Substitutions in a nanobody modelled against N-acetylglucosaminylphosphatidylinositol deacetylase

The target is a eukaryotic N-acetylglucosaminylphosphatidylinositol deacetylase, possibly a single domain of it: MNNFMVESIALLVVGVGYGVIHYYLNAKKNNVTNLFKEENICIVVAHPDDEVMFFLPTLKLLFNNKDKTEIFILSLSNGNYYGIGKIREKEFIKVWSYLGGHPDNYKIMDDPNLQDGWDSWNEQYISKVISKFCSKRNIKKVLTFDDYGVSGHPNHISVYKGAQILAKSKTIQLFSLCSTNLIQKYLGILSLPFIFHKRYHHIYVKTVCVCVCTCLSLYVP

The starting binder is a 124-residue nanobody: QVQLVESGGGLVQPGGSLRLSCAASGFTVSTYPMGWFRQDPGKEREFVAALNGVVDITAYADSVKGRFTISRDNAKNTLYLQMNNPKPEDTAVYYCARLRGWNYEPTENQVDYWGQGTQVTVSS

A model of the two together, with the target as the first chain:
């Protein structure tokens, strides 16, 4: 078998693999958007800027594909670790407005028990805060960080654990971002099967978590 | 309670100008995206112009670009639509609206509150 035949077969396999991945991504995208289409959802973050750093592709997808869904966002702190919490709040409001968020549908907290920093937050307290916010607004779906907090930040992990308490008591349905490990990030497009498999498995087996993958933003314009 | 009261409508000659006003109460115009819509009898309301409120951006329907200008006066809590060079096809009832969120081409489904409307008639 000559080198041209081997190279041609390899290109065909890669081309078929891309076609299969593209088809799979489109099917999964439609399933994710349908999950939020007719129900209110709250994105819970730890600090202003988290919405841009971790959730922007998801927010754009939600705002572009919502039907009669109200989209809410709750920041458990104002991000005042370096004393710039007021500046971060103003920037958050501009971003929220630019995305098309309703001005009444965000809340940025300044709570002594949830101060921006590198310490873990009390998970039971977070659970109560999220529950109160959601019950006042008839919100039953919450999206937040994954169990690693996406970046490993203790505040992010604490948010996930607090939300998880509510999901275990069936007060809310919990959806989380899917973080990829360092090896998967370096592999780029090749990590998509792992991300989709993990997200698909989570959705159908436990119903507690839906992986909204940050790597999907690379394929969803 | 939120109220939007339009004024300034009436008869205008083609090539003239007219300014519509919308006095807002129950909220501040600097906080919410706002817009103008218009309606011919028997038709749905169509988008005319929008202003974000928080950031300095505006949007216009293609049919009015370059002729109409949306603006606001935060001290008077009032939204304006300056209608320059109006055409007979601009004849409609004009509505002030507070939007749920910013959109470059909002539809009537994206409106929280409507004004009562003001008639604009462009004579031929």
């Amino acid at each position: 078998m000559n080198n041209f035949m081997v190279e041609s077969i390899a290109l065909l396999v890669v081309g078929v693999g891309y076609g299969v991945i593209h088809y799979y991504l489109n099917a999964k995208k439609n399933n994710v958007t349908n999950l939020f289409k007719e129900e209110n959802i709250c994105i819970v973050v730890a600090h202003p800027d988290d919405e841009v750093m971790f959730f922007l592709p998801t927010l754009k997808l939600l705002f572009n594909n919502k039907d009669k869904t109200e989209i809410f966002i709750l920041s458990l702190s104002n991000g005042n670790y370096y004393g710039i919490g007021k500046i971060r709040e103003k920037e958050f409001i501009k971003v929220w407005s630019y995305l098309g968020g309703h001005p009444d549908n965000y809340k940025i907290m300044d709570d002594p028990n949830l101060q921006d920093g590198w310490d873990s937050w009390n998970e039971q307290y977070i659970s109560k805060v999220i529950s109160k916010f959601c019950s006042k607004r008839n919100i039953k779906k919450v999206l937040t960080f994954d169990d690693y907090g996406v970046s490993g930040h203790p505040n992010h992990i604490s948010v996930y654990k607090g939300a998880q308490i509510l999901a275990k008591s069936k007060t809310i349905q919990l959806f989380s971002l899917c973080s990829t490990n360092l090896i998967q990030k370096y592999l780029g497009i090749l990590s998509l099967p792992f991300i989709f498999h993990k997200r698909y498995h989570h959705i159908y087996v436990k119903t507690v978590c839906v992986c909204v993958c940050t790597c999907l933003s690379l394929y969803v314009p | 309670q939120v109220q939007l009261v339009e004024s300034g409508g009436g008869l205008v000659q083609p090539g003239g100008s007219l300014r519509l006003s919308c006095a807002a109460s129950g909220f501040t115009v600097s906080t919410y995206p706002m817009g103008w819509f218009r309606q011919d009898p028997g038709k749905e309301r169509e988008f005319v112009a929008a202003l974000n409120g928080v950031v300095d951006i505006t949007a216009y329907a293609d049919s009015v670009k370059g002729r109409f200008t949306i603006s606001r006066d935060n001290a008077k809590n009032t939204l304006y639509l300056q209608m320059n060079n109006p055409k007979p096809e601009d004849t409609a009832v004009y509505y002030c609206a507070r939007l749920r969120g910013w959109n470059y081409e909002p539809t009537e489904n994206q409106v929280d509150y409507w004004g009562q409307g003001t008639q604009v008639t462009v004579s031929s």

All structures are predicted, and each effect reported here comes from a computed interface score rather than a measurement. Numbering is sequential along each chain, with no antibody scheme. Target residues are labelled as such, and all others belong to the binder. The parent is the best design so far.

The starting design sits on a target helix and the loop that follows it. CDR2 covers the helix: N52 hydrogen bonds to target S97, V54 lies against target I93, K94 and S97, V55 against target K94, and I57 against target Y98. In CDR1, Y32 and P33 rest on target P103, and Y32 also packs against and hydrogen bonds to target D104. In CDR3, R100 forms a salt bridge with target E70, on a strand, and leans on target H102, to which D112 hydrogen bonds.

With T31→W/G101→I/Y104→F/D112→G, predicted affinity decreases sharply, and the model cannot place the binder reliably. The first three positions only graze the target in the parent, while glycine at 112 has no side chain to bond to target H102. Either that loss or the added bulk could be responsible.

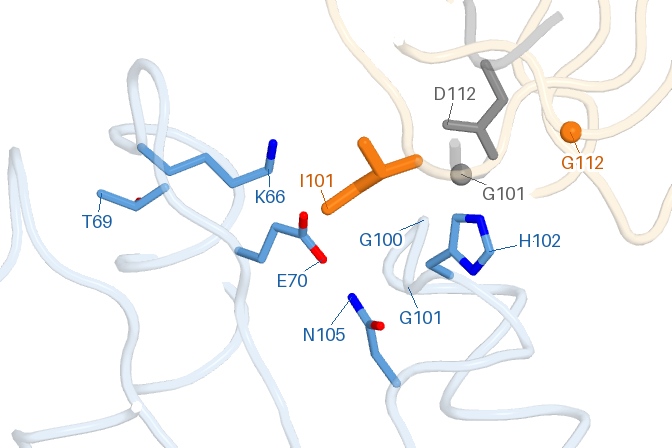
G101→I and D112→G near target K66, E70, G100, G101 and H102, with old side chains in gray, new ones in orange and target residues in blue. Here and below, any dashes link polar atoms that lie close in one sampled model; the text counts only contacts that most of the models share.

R100→P is expected to be a much weaker binder, with no trustworthy pose. Proline cannot reach target E70 and H102 as arginine does. It also lacks a backbone NH and restricts the chain, which may distort CDR3.

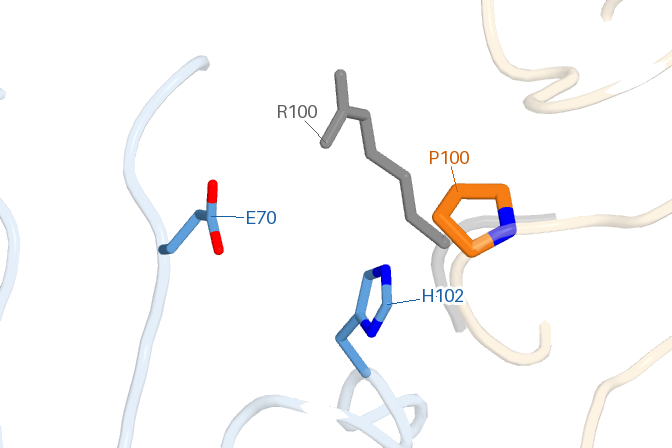
R100→P with target E70 and H102.

Y32→R, in CDR1, is far inferior by the score and leaves the placement uncertain. Arginine could in principle pair with target D104, but the flat tyrosine ring probably suits target P103 better while already supplying a hydrogen bond to that aspartate.

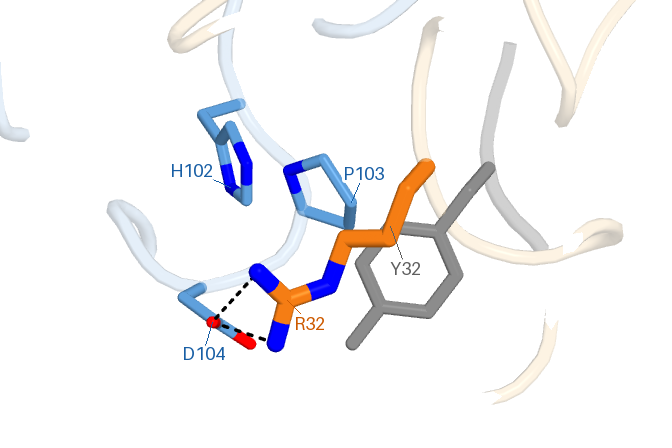
Y32→R with target H102, P103 and D104.

V55→F is predicted to destabilize the complex severely, and no dependable pose emerges. Valine fits against target K94, so a phenyl ring may be too large for this spot on the helix.

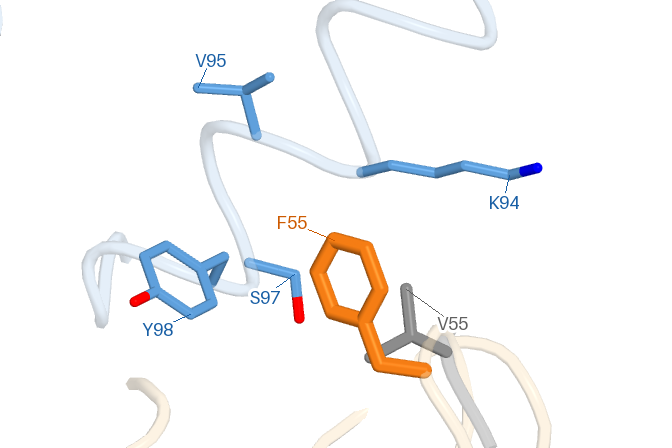
V55→F with target K94, V95, S97 and Y98.

The design T31→Q/N52→Y/R100→S/G101→D is a far poorer predicted binder, again without a reliable pose. It removes the side chains that bond to target S97 and E70 and adds a negative charge near that glutamate. Their separate effects cannot be resolved.

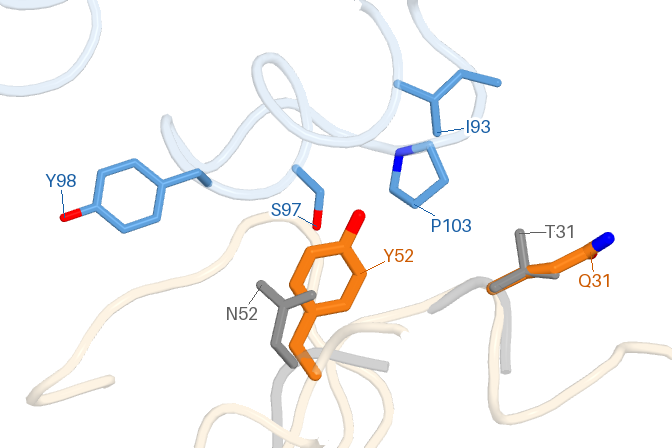
N52→Y and T31→Q laid onto the parent's pose, with target I93, S97, Y98 and P103.

With T31→V, predicted affinity increases, and this design becomes the parent. A methyl replaces a hydroxyl in CDR1, which may suit the nonpolar ring of target P103. Both residues only brush that proline, however, so the contacts do not explain the gain.

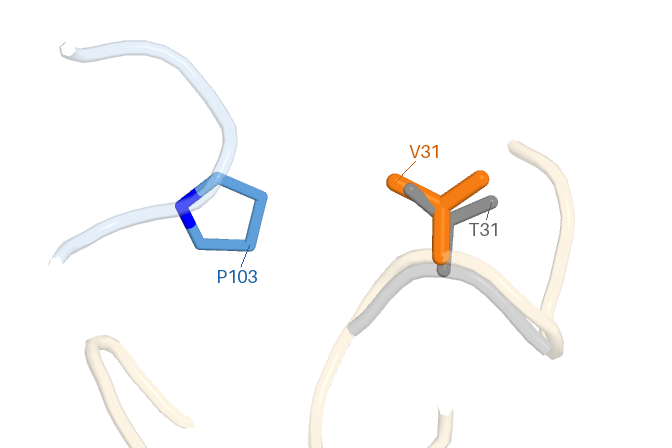
T31→V beside target P103.

I57→R is inferior by the score. Arginine trades isoleucine's packing on target Y98 for a hydrogen bond to its backbone. Elsewhere, R98 gains a salt bridge with target D104, and R100 and D112 make new contacts with target H102, but N52 loses its bond to target S97 and V54 leaves target I93. In this setting, the looser hold on the helix may outweigh the gains.

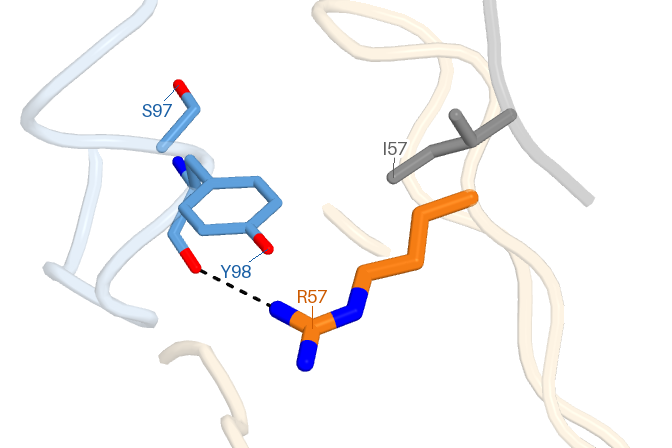
I57→R with target S97 and Y98.

P33→K/R100→A/G101→A/D112→H is expected to bind much more weakly, and its position on the target is unresolved. The side chains that meet target P103, E70 and H102 all change together, so no single substitution can be blamed.

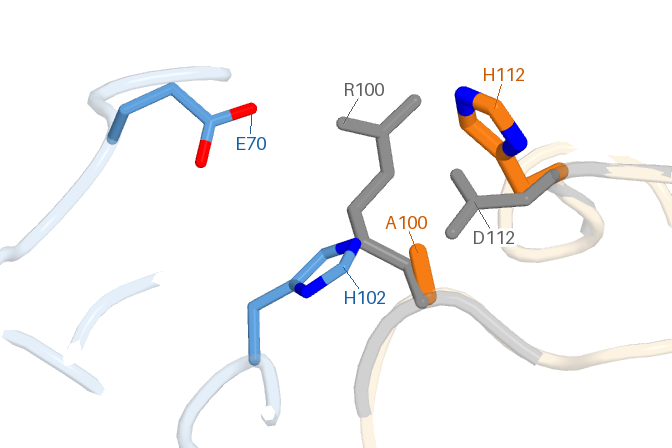
R100→A and D112→H laid onto the parent's pose, with target E70 and H102.

N52→T/I57→R/G101→R/W102→F is superior by the score and is carried forward as the parent. The pose shifts. Where glycine hardly reached the target, R101 packs against target F63 and I71, hydrogen bonds to the backbone of target N65, D67 and T69, and forms a salt bridge with target D67. Arginine suits such a site, with a long nonpolar stem and a charged tip that can bond to several carbonyls. F102 forms a backbone-to-backbone hydrogen bond with target G100, which tryptophan only skimmed. R57 both packs on target Y98 and bonds to the backbone of target Y98 and L99.

In the new pose, Y32 also packs on target H102, R100 packs on target E70, and E105 gains a backbone hydrogen bond with target K66. In exchange, T52 lacks asparagine's bond to target S97, P33 leaves target P103, and V54 leaves target I93 and K94. R101 is a plausible source of the gain, but it is not isolated. Since I57→R alone is unfavorable, its value appears to depend on the accompanying changes.

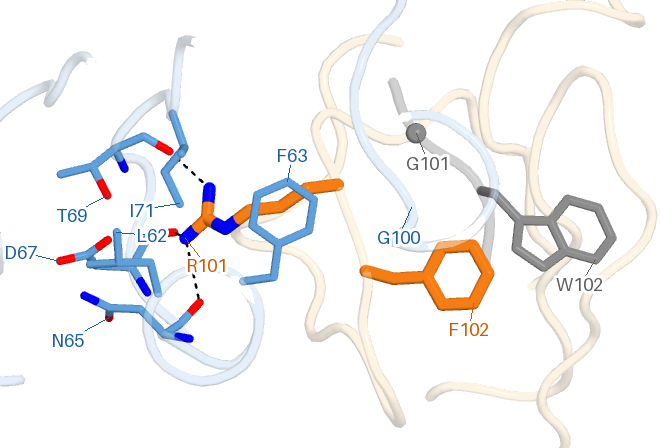
G101→R and W102→F with target L62, F63, N65, D67, T69, I71 and G100.

R57→Y causes a large decrease in predicted affinity. Tyrosine still packs on target Y98 but loses the bonds to the backbone of target Y98 and L99. In this pose, arginine's donors probably satisfy carbonyls at the end of the helix, a role that packing does not replace.

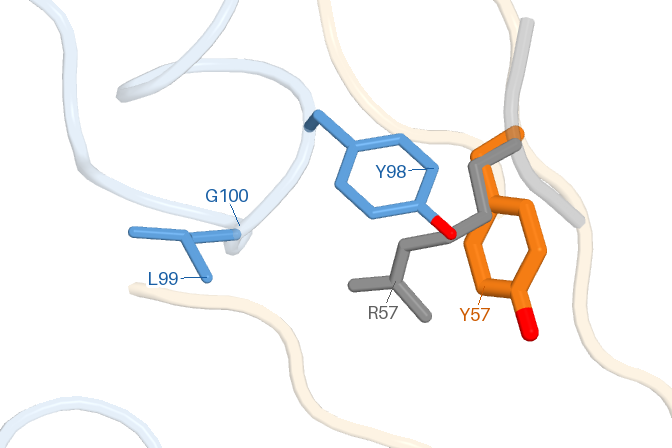
R57→Y with target Y98, L99 and G100.

Y32→S/V55→Y/R57→W/Y104→S is a much poorer predicted binder. S32 keeps contact with target P103 but not target H102 or D104, and Y55 keeps target Y98 but not target K94. W57 packs on and hydrogen bonds to target Y98, without arginine's backbone bonds, while S104 loses a marginal contact with target N64. V31 also leaves target P103, and N109 and Q110 lose bonds to the backbone of target K66. New contacts from R98 to target H102 and from R100 to target K68 apparently cannot offset such widespread losses.

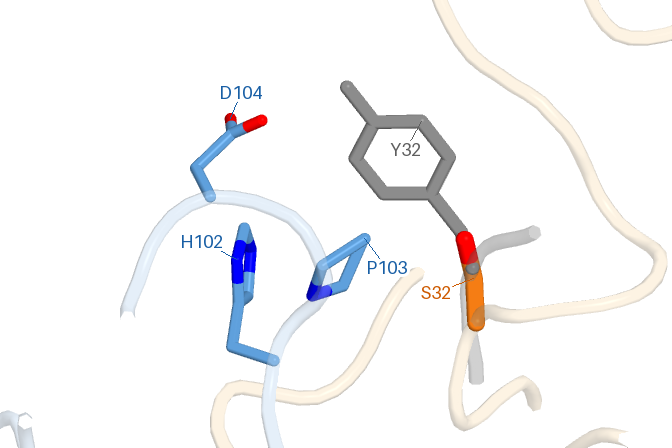
Y32→S with target H102, P103 and D104.

Y32→G/G53→K/V54→I/F102→Y is predicted to destabilize the complex greatly, with no credible pose. It removes the ring at target H102 and P103, enlarges residues facing target S97, and adds a hydroxyl near target G100. Losing Y32 may be enough, given the outcome of Y32→R, but the other changes could contribute.

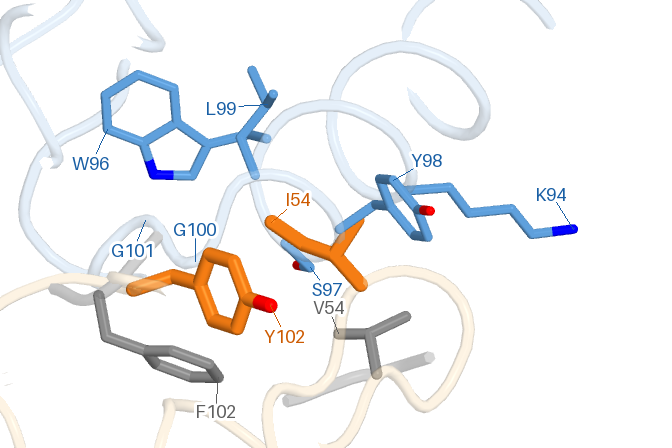
V54→I and F102→Y laid onto the parent's pose, with target K94, W96, S97, Y98 and G100.

G53→L, in CDR2, is far inferior by the score. Leucine packs on target S97, which glycine only grazes, and T52 gains a bond to that serine's backbone, but V54 loses its contact there. These exchanges hardly explain so large a drop. The loop may need glycine's small size or backbone freedom.

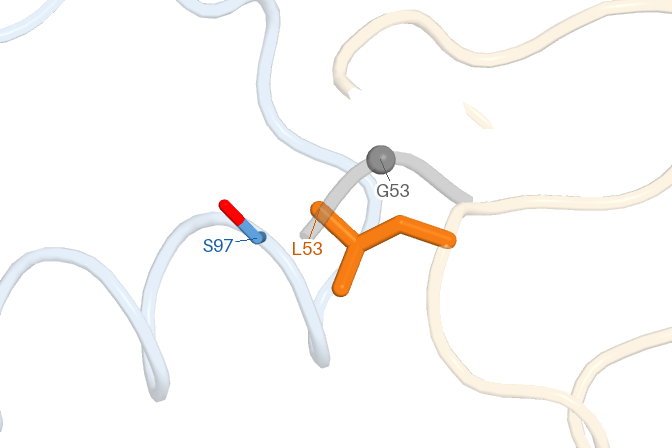
G53→L beside target S97.

With R57→L/R100→H/R101→Y/Y104→S, predicted affinity falls steeply and the pose becomes unreliable. The arginines that engage the helix end, target E70 and the loop around target D67 are all replaced. Losing so many polar contacts together is a likely cause.

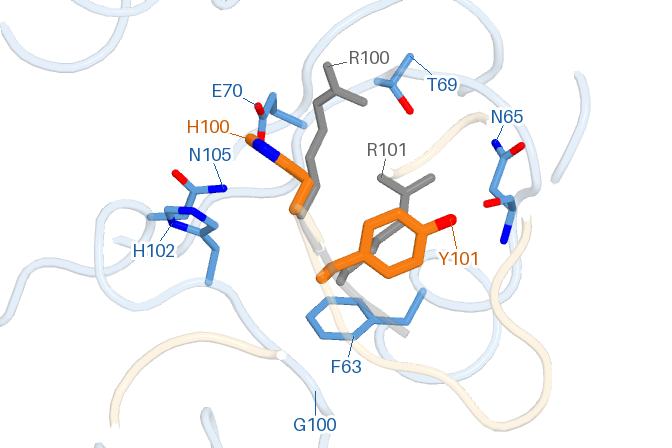
R101→Y and R100→H laid onto the parent's pose, with target F63, N65, T69, E70 and H102.

R100→Y leaves predicted affinity about unchanged, and the parent is retained. Tyrosine gives up the salt bridge but still packs on target E70 and gains a backbone-to-backbone hydrogen bond with target H102, while Y32 loses its bond to target D104. The salt bridge thus seems replaceable in this pose. The earlier penalty for proline may have more to do with backbone shape or lost packing than with charge.

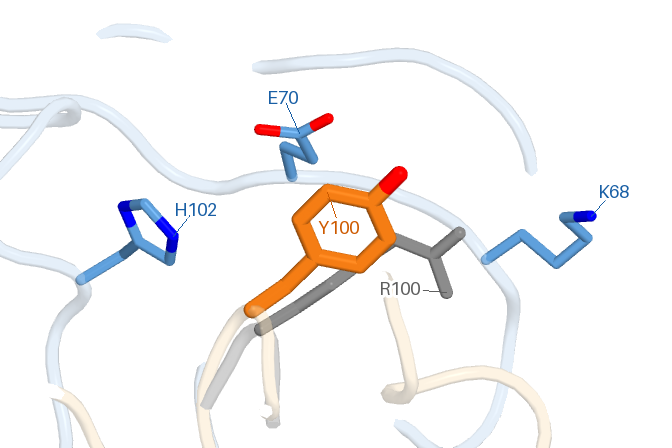
R100→Y with target K68, E70 and H102.

The best design overall carries T31→V/N52→T/I57→R/G101→R/W102→F. It is expected to be a far stronger binder than the starting design, and its interface is modelled with confidence: QVQLVESGGGLVQPGGSLRLSCAASGFTVSVYPMGWFRQDPGKEREFVAALTGVVDRTAYADSVKGRFTISRDNAKNTLYLQMNNPKPEDTAVYYCARLRRFNYEPTENQVDYWGQGTQVTVSS

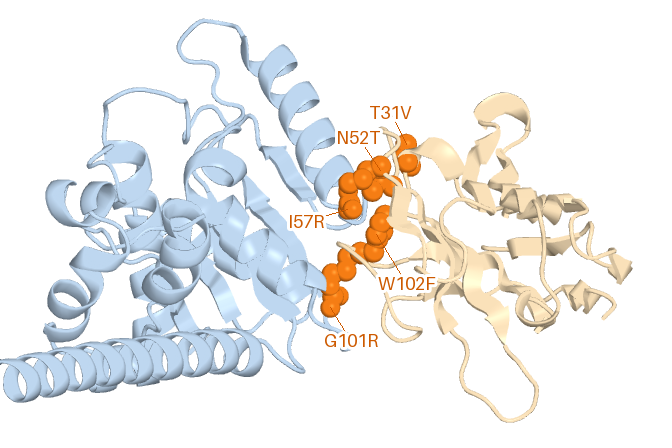
The final complex, with the target in pale blue, the binder in pale orange and side chains that differ from the start as orange spheres.

The predictions favor a binder that spans the target's helix end and both nearby loops, bonding extensively to exposed backbone. In CDR3, R101 reaches target F63, I71 and the loop around target D67, although it is never varied alone. F102 bonds to target G100 through its backbone, N103 packs on target F63, and D112 bonds to target H102. E105, T107, N109 and Q110 line the stretch from target K66 to K68. Position 100 accepts a large side chain against target E70, either arginine or tyrosine.

In CDR1, the model prefers a small nonpolar valine at 31 and a tyrosine ring at 32, over target P103. In CDR2, it favors compact residues along the helix, namely G53, V54 and V55, with arginine at 57 once the pose allows it to bond to target Y98 and L99. The changes to avoid, by these predictions, are bulk at 53 or 55, an aromatic replacement for R57, loss of the ring at 32, and proline at 100.